# A helical minibinder against a YokE-like PH domain

The starting design was a 90-residue minibinder that laid its second and third helices across the strands of its target, a YokE-like PH domain-containing protein from Bacillaceae.

Target: MKAIYSQPYLIVNREIINNEQIYLQSEKYIFLFVDQIITSKDKFNIEEVLDLSYKLLSTNYCLLYLHTNQGIFTYKVESPPDKFIEEFVKLKRTY

Starting design: SRDRELDEIRRELRALRRALSDAPDNEFLLRLLELITRFERYAIRKGDERAMARLIRLFKMVVQADSAEDYRRALDRMERILDDVEREAQ

In silico complex, binder last:
Amino acid sequence: MKAIYSQPYLIVNREIINNEQIYLQSEKYIFLFVDQIITSKDKFNIEEVLDLSYKLLSTNYCLLYLHTNQGIFTYKVESPPDKFIEEFVKLKRTY
Amino acid sequence: SRDRELDEIRRELRALRRALSDAPDNEFLLRLLELITRFERYAIRKGDERAMARLIRLFKMVVQADSAEDYRRALDRMERILDDVEREAQ
């Protein structure tokens, strides 16, 4: 099955290298399918995701919020995820 | 009511109300969003779908807030939701 859309997001991992704490960022993806949303951390049936919202905090720092029946899941994205939200809204309207 | 989680949510709401300035910053915003998230988790545990729907709408209102007055309205609305939930829990 192919994703309708793929939204890049960032994971920040804390590592200890040579007795020094380092923060490493890696790019992962939020995949939108007809029946589910899959991320590297979580999987949701599409009906579990009730709404999406975001807040742009600075030029390259935006938080995407997935409002689900299990709570809110937050993803750091580099820019407003307008296309991802647009595709999600279209999908919810067509079922 | 002797619901400890609701008491803690109300205590943090009061703290946020005291901390609200004329020019709230991102730290204030994120602290308020975290409190709403905490309240949503409580509503989920209780199966309170109406409270959950109201809290999602509140969350979206807060992410669009531009002024101290917007935040004051949000805090007032959160208190109303909290009051209703406490009343129903008794």

On binder helix 2, N26 and L30 rested against target L57, L29 against target K55, T37 and E40 against target I72, and I44 against target loop residues N69 and Q70. On helix 3, F59 met target Y65, H67 and I72, while I56 touched target L50 and H67. Binder K60 formed a salt bridge with target D51, and binder V63 lay against target K55, making a backbone hydrogen bond to it.

All structures and effects here were computed predictions, and real binding may differ.

## Round 1: I44N

Predicted affinity decreased sharply with the binder mutation I44N. The isoleucine had covered target N69 and Q70, and with asparagine the binder could not be placed reliably. Although these loop residues are polar, they may have offered surface better suited to a nonpolar partner.

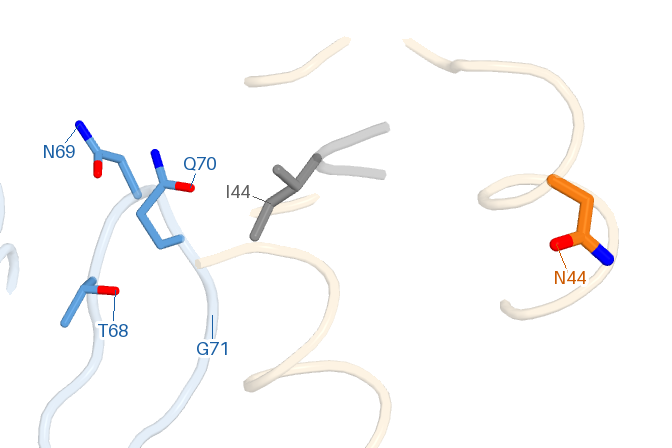
I44N overlaid on the earlier pose near target N69 and Q70, with the old side chain gray, the new one orange and target residues blue. Dashes in these pictures mark polar contacts in a single prediction; some don't hold up in repeat predictions, and the text doesn't count them.

## Round 2: N26R+T37V+V63I

N26R+T37V+V63I was predicted to impair binding severely. The original residues had met target L57, I72 and K55, respectively, and no dependable complex emerged after their replacement. The long, charged arginine was the largest chemical change, but its effect was not isolated.

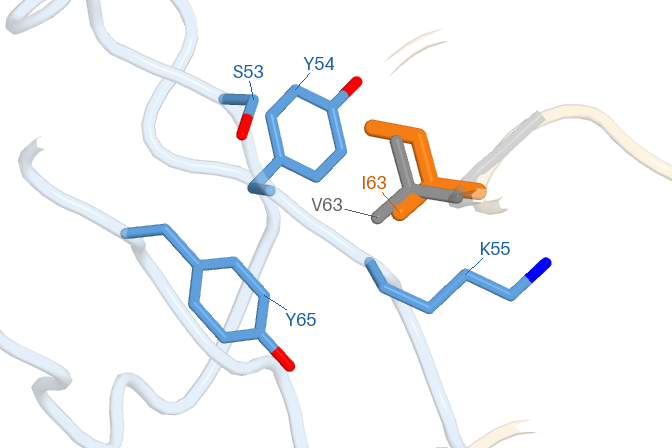
V63I beside target K55 and Y65.

## Round 3: F59G

F59G caused a large decrease in predicted affinity. Glycine removed the ring that had spanned target Y65, H67 and I72, leaving the binder's position uncertain. Both the emptied space and glycine's tendency to weaken helices probably contributed.

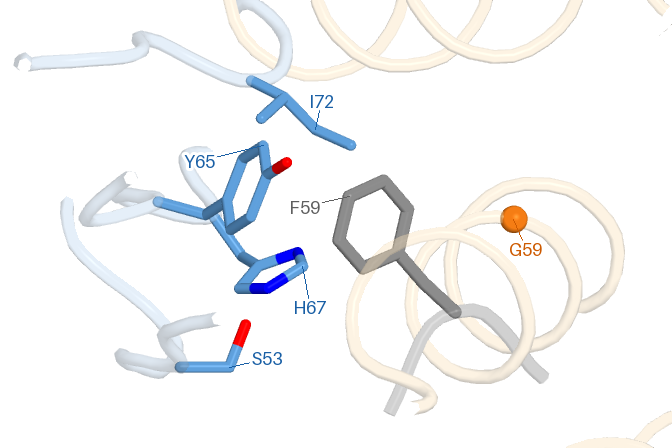
F59G overlaid on the earlier pose, with target Y65, H67 and I72.

## Round 4: F59Y+A65F

Predicted affinity fell steeply with F59Y+A65F. One mutation added a hydroxyl to the ring facing target Y65, H67 and I72, and the other enlarged a loop residue that had only grazed target K55. Either could have crowded the interface, but the docking was too uncertain to tell.

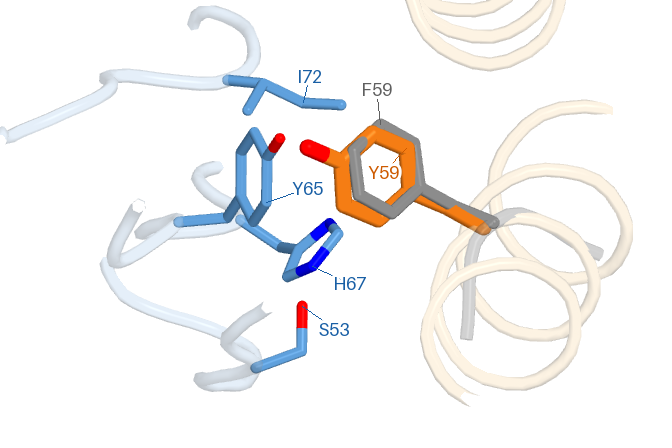
F59Y on the earlier pose, near target S53, Y65, H67 and I72.

## Round 5: T37V+E40S+I44F

Together, T37V+E40S+I44F greatly impaired predicted binding. These mutations altered the stretch of helix 2 facing target I72, N69 and Q70, and no clear binding mode remained. Serine may have been too short, or phenylalanine too bulky beside the loop.

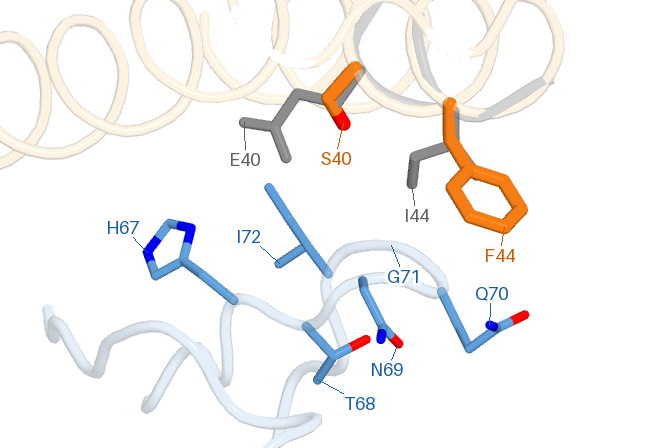
I44F and E40S on the earlier pose, facing target N69, Q70 and I72.

## Round 6: A15E+T37V

Predicted affinity decreased with A15E+T37V. Binder position 15, on helix 1, had no lasting target contact in either form, and V37 touched target I72 as threonine had. The contacts did not explain the loss.

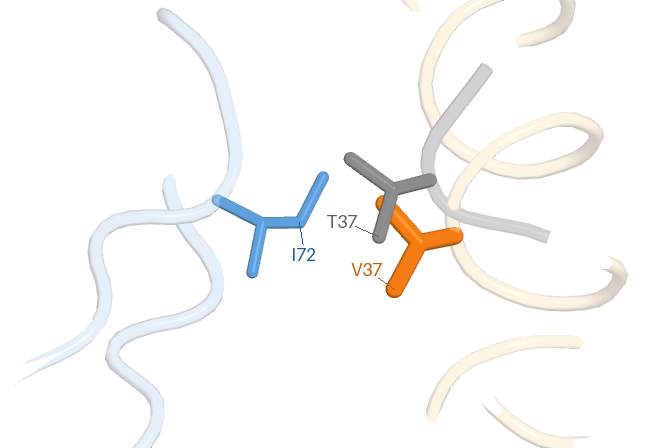
T37V next to target I72.

## Round 7: A19R+F59R

A19R+F59R was predicted to impair binding greatly. Binder A19 lay on helix 1, outside the interface, so the likelier cause was putting a flexible, charged chain where F59 had fitted against target Y65, H67 and I72. The variant had no trustworthy placement.

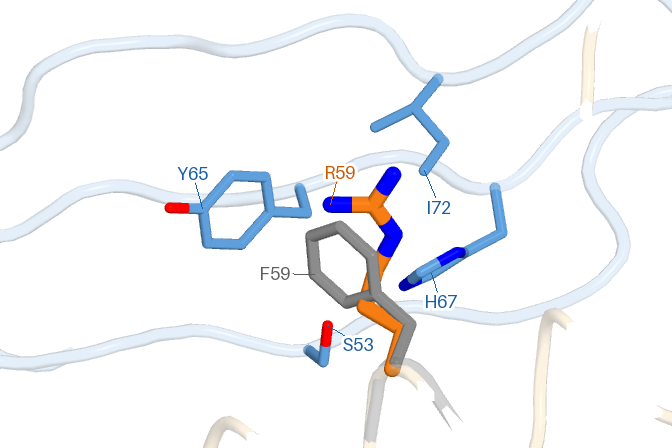
F59R superimposed on the earlier pose, with target Y65, H67 and I72.

## Round 8: N26D+L30F

A large drop in predicted affinity followed N26D+L30F. Both original residues had leaned on target L57, and adding a negative charge and a ring there left the complex unresolved. This round alone could not separate the two effects.

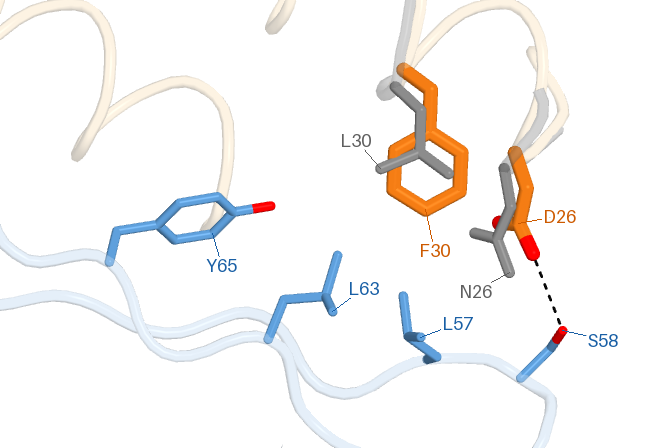
L30F and N26D near target L57, S58 and L63.

## Round 9: L29A+L33I

With L29A+L33I, predicted affinity decreased sharply. On helix 2, L29 had rested on target K55 and L33 had brushed target Y65. The variant did not dock convincingly, perhaps because shortening one side chain and reshaping the other removed nonpolar support.

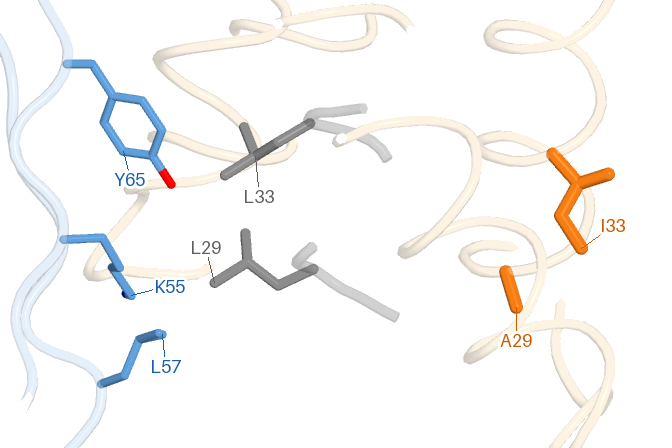
L29A and L33I on the earlier pose, beside target K55, L57 and Y65.

## Round 10: A23R+V63I

A23R+V63I left predicted affinity essentially unchanged and was not kept. Binder loop position 23 stayed out of the interface, while I63 preserved valine's packing and backbone hydrogen bond with target K55. The site apparently had room for an extra carbon.

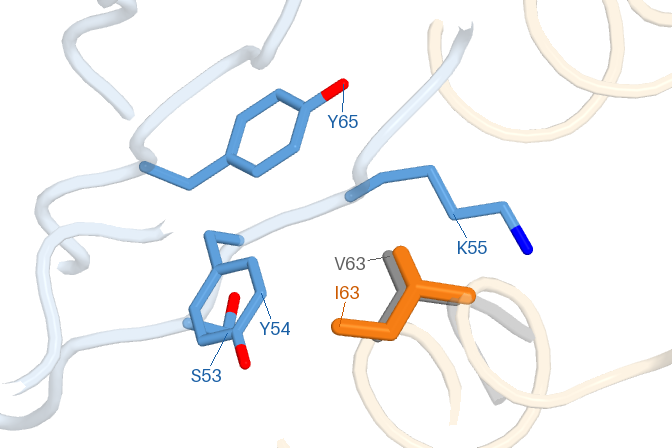
V63I with target Y54, K55 and Y65.

## Round 11: L29F+L30Y+I44D

L29F+L30Y+I44D severely impaired predicted binding, so the starting sequence remained the working design. Rings replaced the leucines facing target K55 and L57, a carboxylate replaced the isoleucine at target N69 and Q70, and no reliable arrangement was found. Given round 1, a polar residue at binder position 44 was a plausible cause.

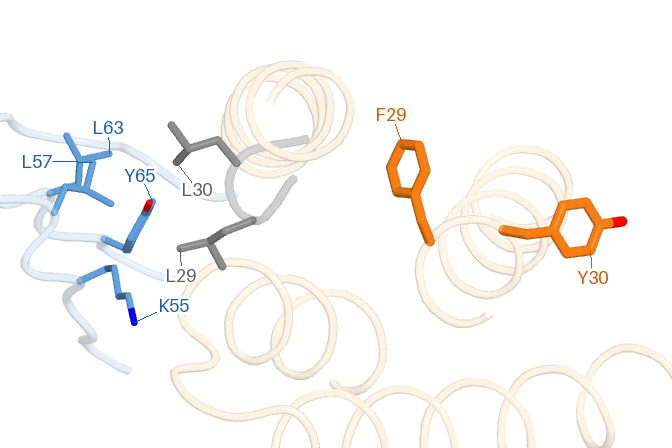
L30Y and L29F overlaid on the earlier pose, with target K55, L57 and L63.

## Round 12: T37V+L55N+V63I

Predicted affinity increased with T37V+L55N+V63I, which became the working design. Binder V37 stayed on target I72, offering a methyl in place of a hydroxyl. Binder I63 kept the backbone hydrogen bond to target K55 but now packed against target Y65. Binder position 55 had no persistent target contact before or after.

Elsewhere, binder I56 moved from target L50 and H67 to I72, and binder K60 lost its packing against target D51. A better nonpolar fit around target Y65 and I72 may have helped. However, T37V and V63I had both appeared earlier without a gain, and L55N was never tried alone, so no single mutation could be credited.

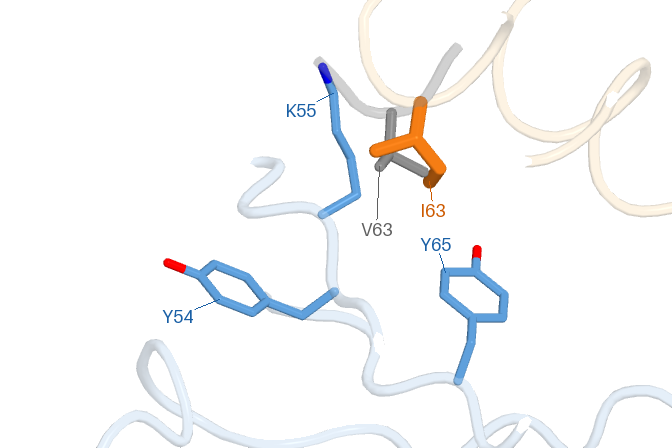
V63I alongside target Y54, K55 and Y65.

## Round 13: V37F+F59Q+I63D

V37F+F59Q+I63D lowered predicted affinity far below that of the working design. The binder shifted: its F37 reached target Y65, I72 and T74, its D63 formed a salt bridge with target K55, and its N26 and E27 met target Y61. However, Q59 held none of the phenylalanine's contacts, binder L29 and L30 left target K55 and L57, and binder N26 lost a hydrogen bond to the target L57 backbone. The new interactions apparently could not replace the lost packing.

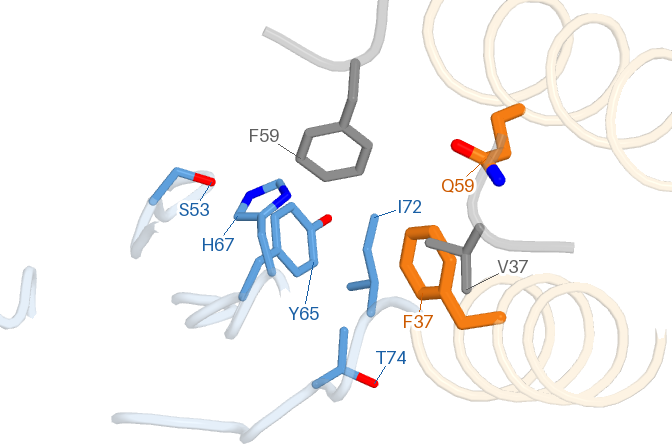
V37F and F59Q with target Y65, H67, I72 and T74.

## Round 14: D22A+M52I

D22A+M52I was predicted to impair binding severely. Neither D22, in a binder loop, nor M52, on helix 3, had touched the target consistently, yet the docking became uncertain. The contacts offered no explanation, though an effect on the binder's own fold was possible.

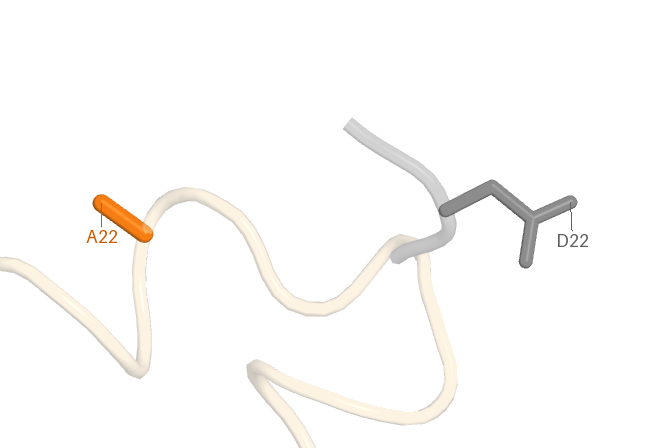
D22A on the earlier pose, with no target residue near enough to draw.

## Round 15: L30F

On its own, L30F increased predicted affinity and was carried forward. Leucine had touched target L57, whereas the ring reached target L63. Binder L29 now met target L57, and binder L33 settled against target K55 and Y65. This broader packing along helix 2 seemingly outweighed the loss of the salt bridge between binder K60 and target D51. The result also cast suspicion on N26D in round 8, although the background sequence had changed.

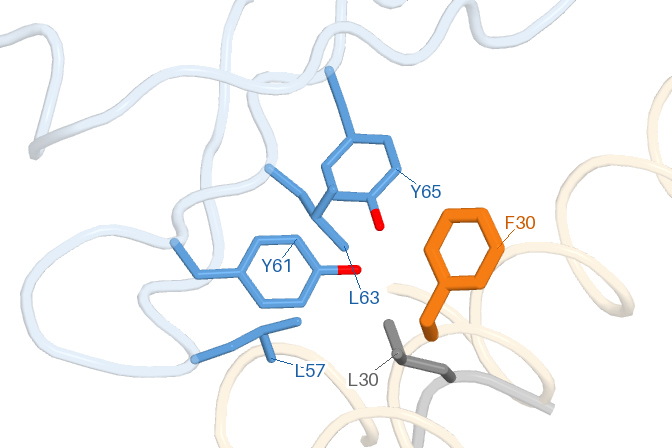
L30F among target L57, Y61, L63 and Y65.

## Round 16: N26R+I44F

Predicted affinity decreased greatly with N26R+I44F. In the working design, N26 nestled against target L57 and Y61 and hydrogen-bonded to target S58, while I44 touched target Q70. The variant could not be positioned with confidence, suggesting that at least one site disfavored its larger replacement.

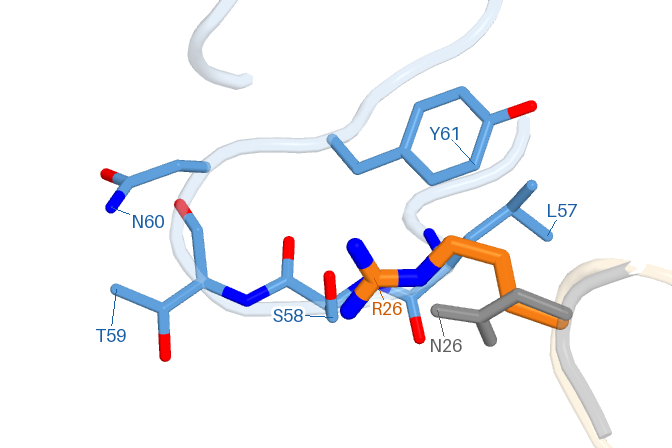
N26R superimposed on the earlier pose, near target L57, S58 and Y61.

## Round 17: F30Y+I56M

F30Y+I56M was predicted to improve binding, and both mutations joined the working design. Binder Y30 retained the ring's contact with target L63. On helix 3, M56 reached target H67 as well as I72, which isoleucine had already touched. Methionine's longer, flexible chain may have fitted better, though the tyrosine could also have contributed.

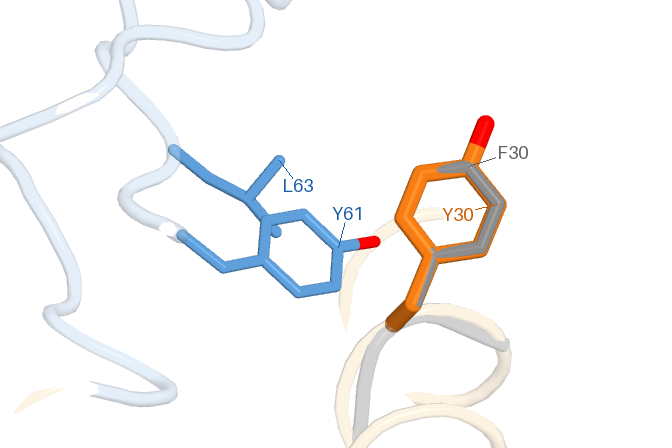
F30Y beside target Y61 and L63.

## Round 18: R41I

R41I brought a steep decrease in predicted affinity and was discarded. From helix 2, arginine had donated a hydrogen bond to the backbone of target I72. Isoleucine's side chain cannot make that bond, which may explain why the binder no longer docked reliably.

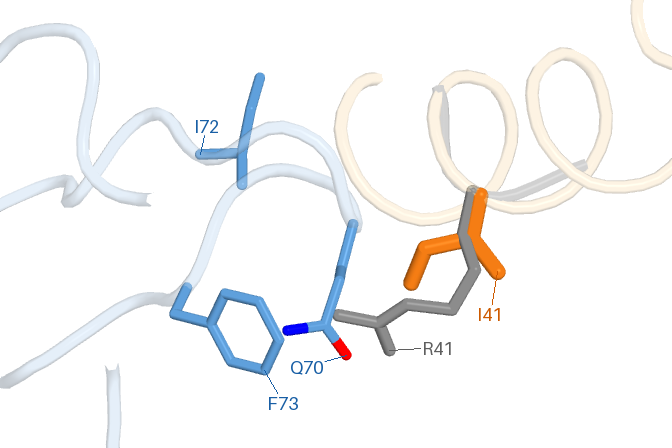
R41I overlaid on the earlier pose, with target Q70, I72 and F73.

## Final design: L30Y+T37V+L55N+I56M+V63I

The best design came from round 17 and built on rounds 12 and 15. Its interface was confidently modelled, and its predicted affinity was far above that of the start.

Final sequence: SRDRELDEIRRELRALRRALSDAPDNEFLYRLLELIVRFERYAIRKGDERAMARNMRLFKMVIQADSAEDYRRALDRMERILDDVEREAQ

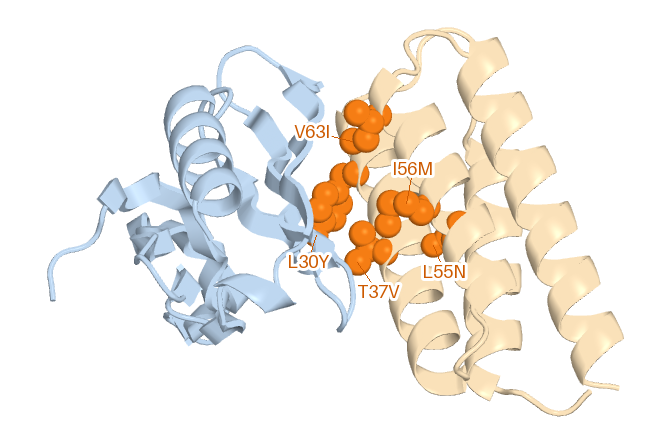
The final complex, with the target pale blue, the binder pale orange and side chains that differ from the start as orange spheres.

## What the target wants from a binder

The predictions favored nonpolar cover over target L57, L63, Y65, H67 and I72. On the binder, this meant phenylalanine at 59, an aromatic ring at 30, leucines at 29 and 33, and isoleucine at 44 beside the target loop. Valine at 37, methionine at 56 and isoleucine at 63 fitted this surface, although each arrived with other mutations.

Hydrogen bonds framed the packing: binder N26 to target S58, binder E34 to target T74, binder R41 to the target I72 backbone, and the binder backbone at 62, 63 and 65 to target K55.

The predictions most clearly disfavored removing the ring at 59, making 44 polar or replacing R41 with a nonpolar residue. Every combination with a charge at 26 also fared poorly, and even mutations outside the interface could be costly. Preserving the central packing appeared to matter more than gaining or keeping a salt bridge.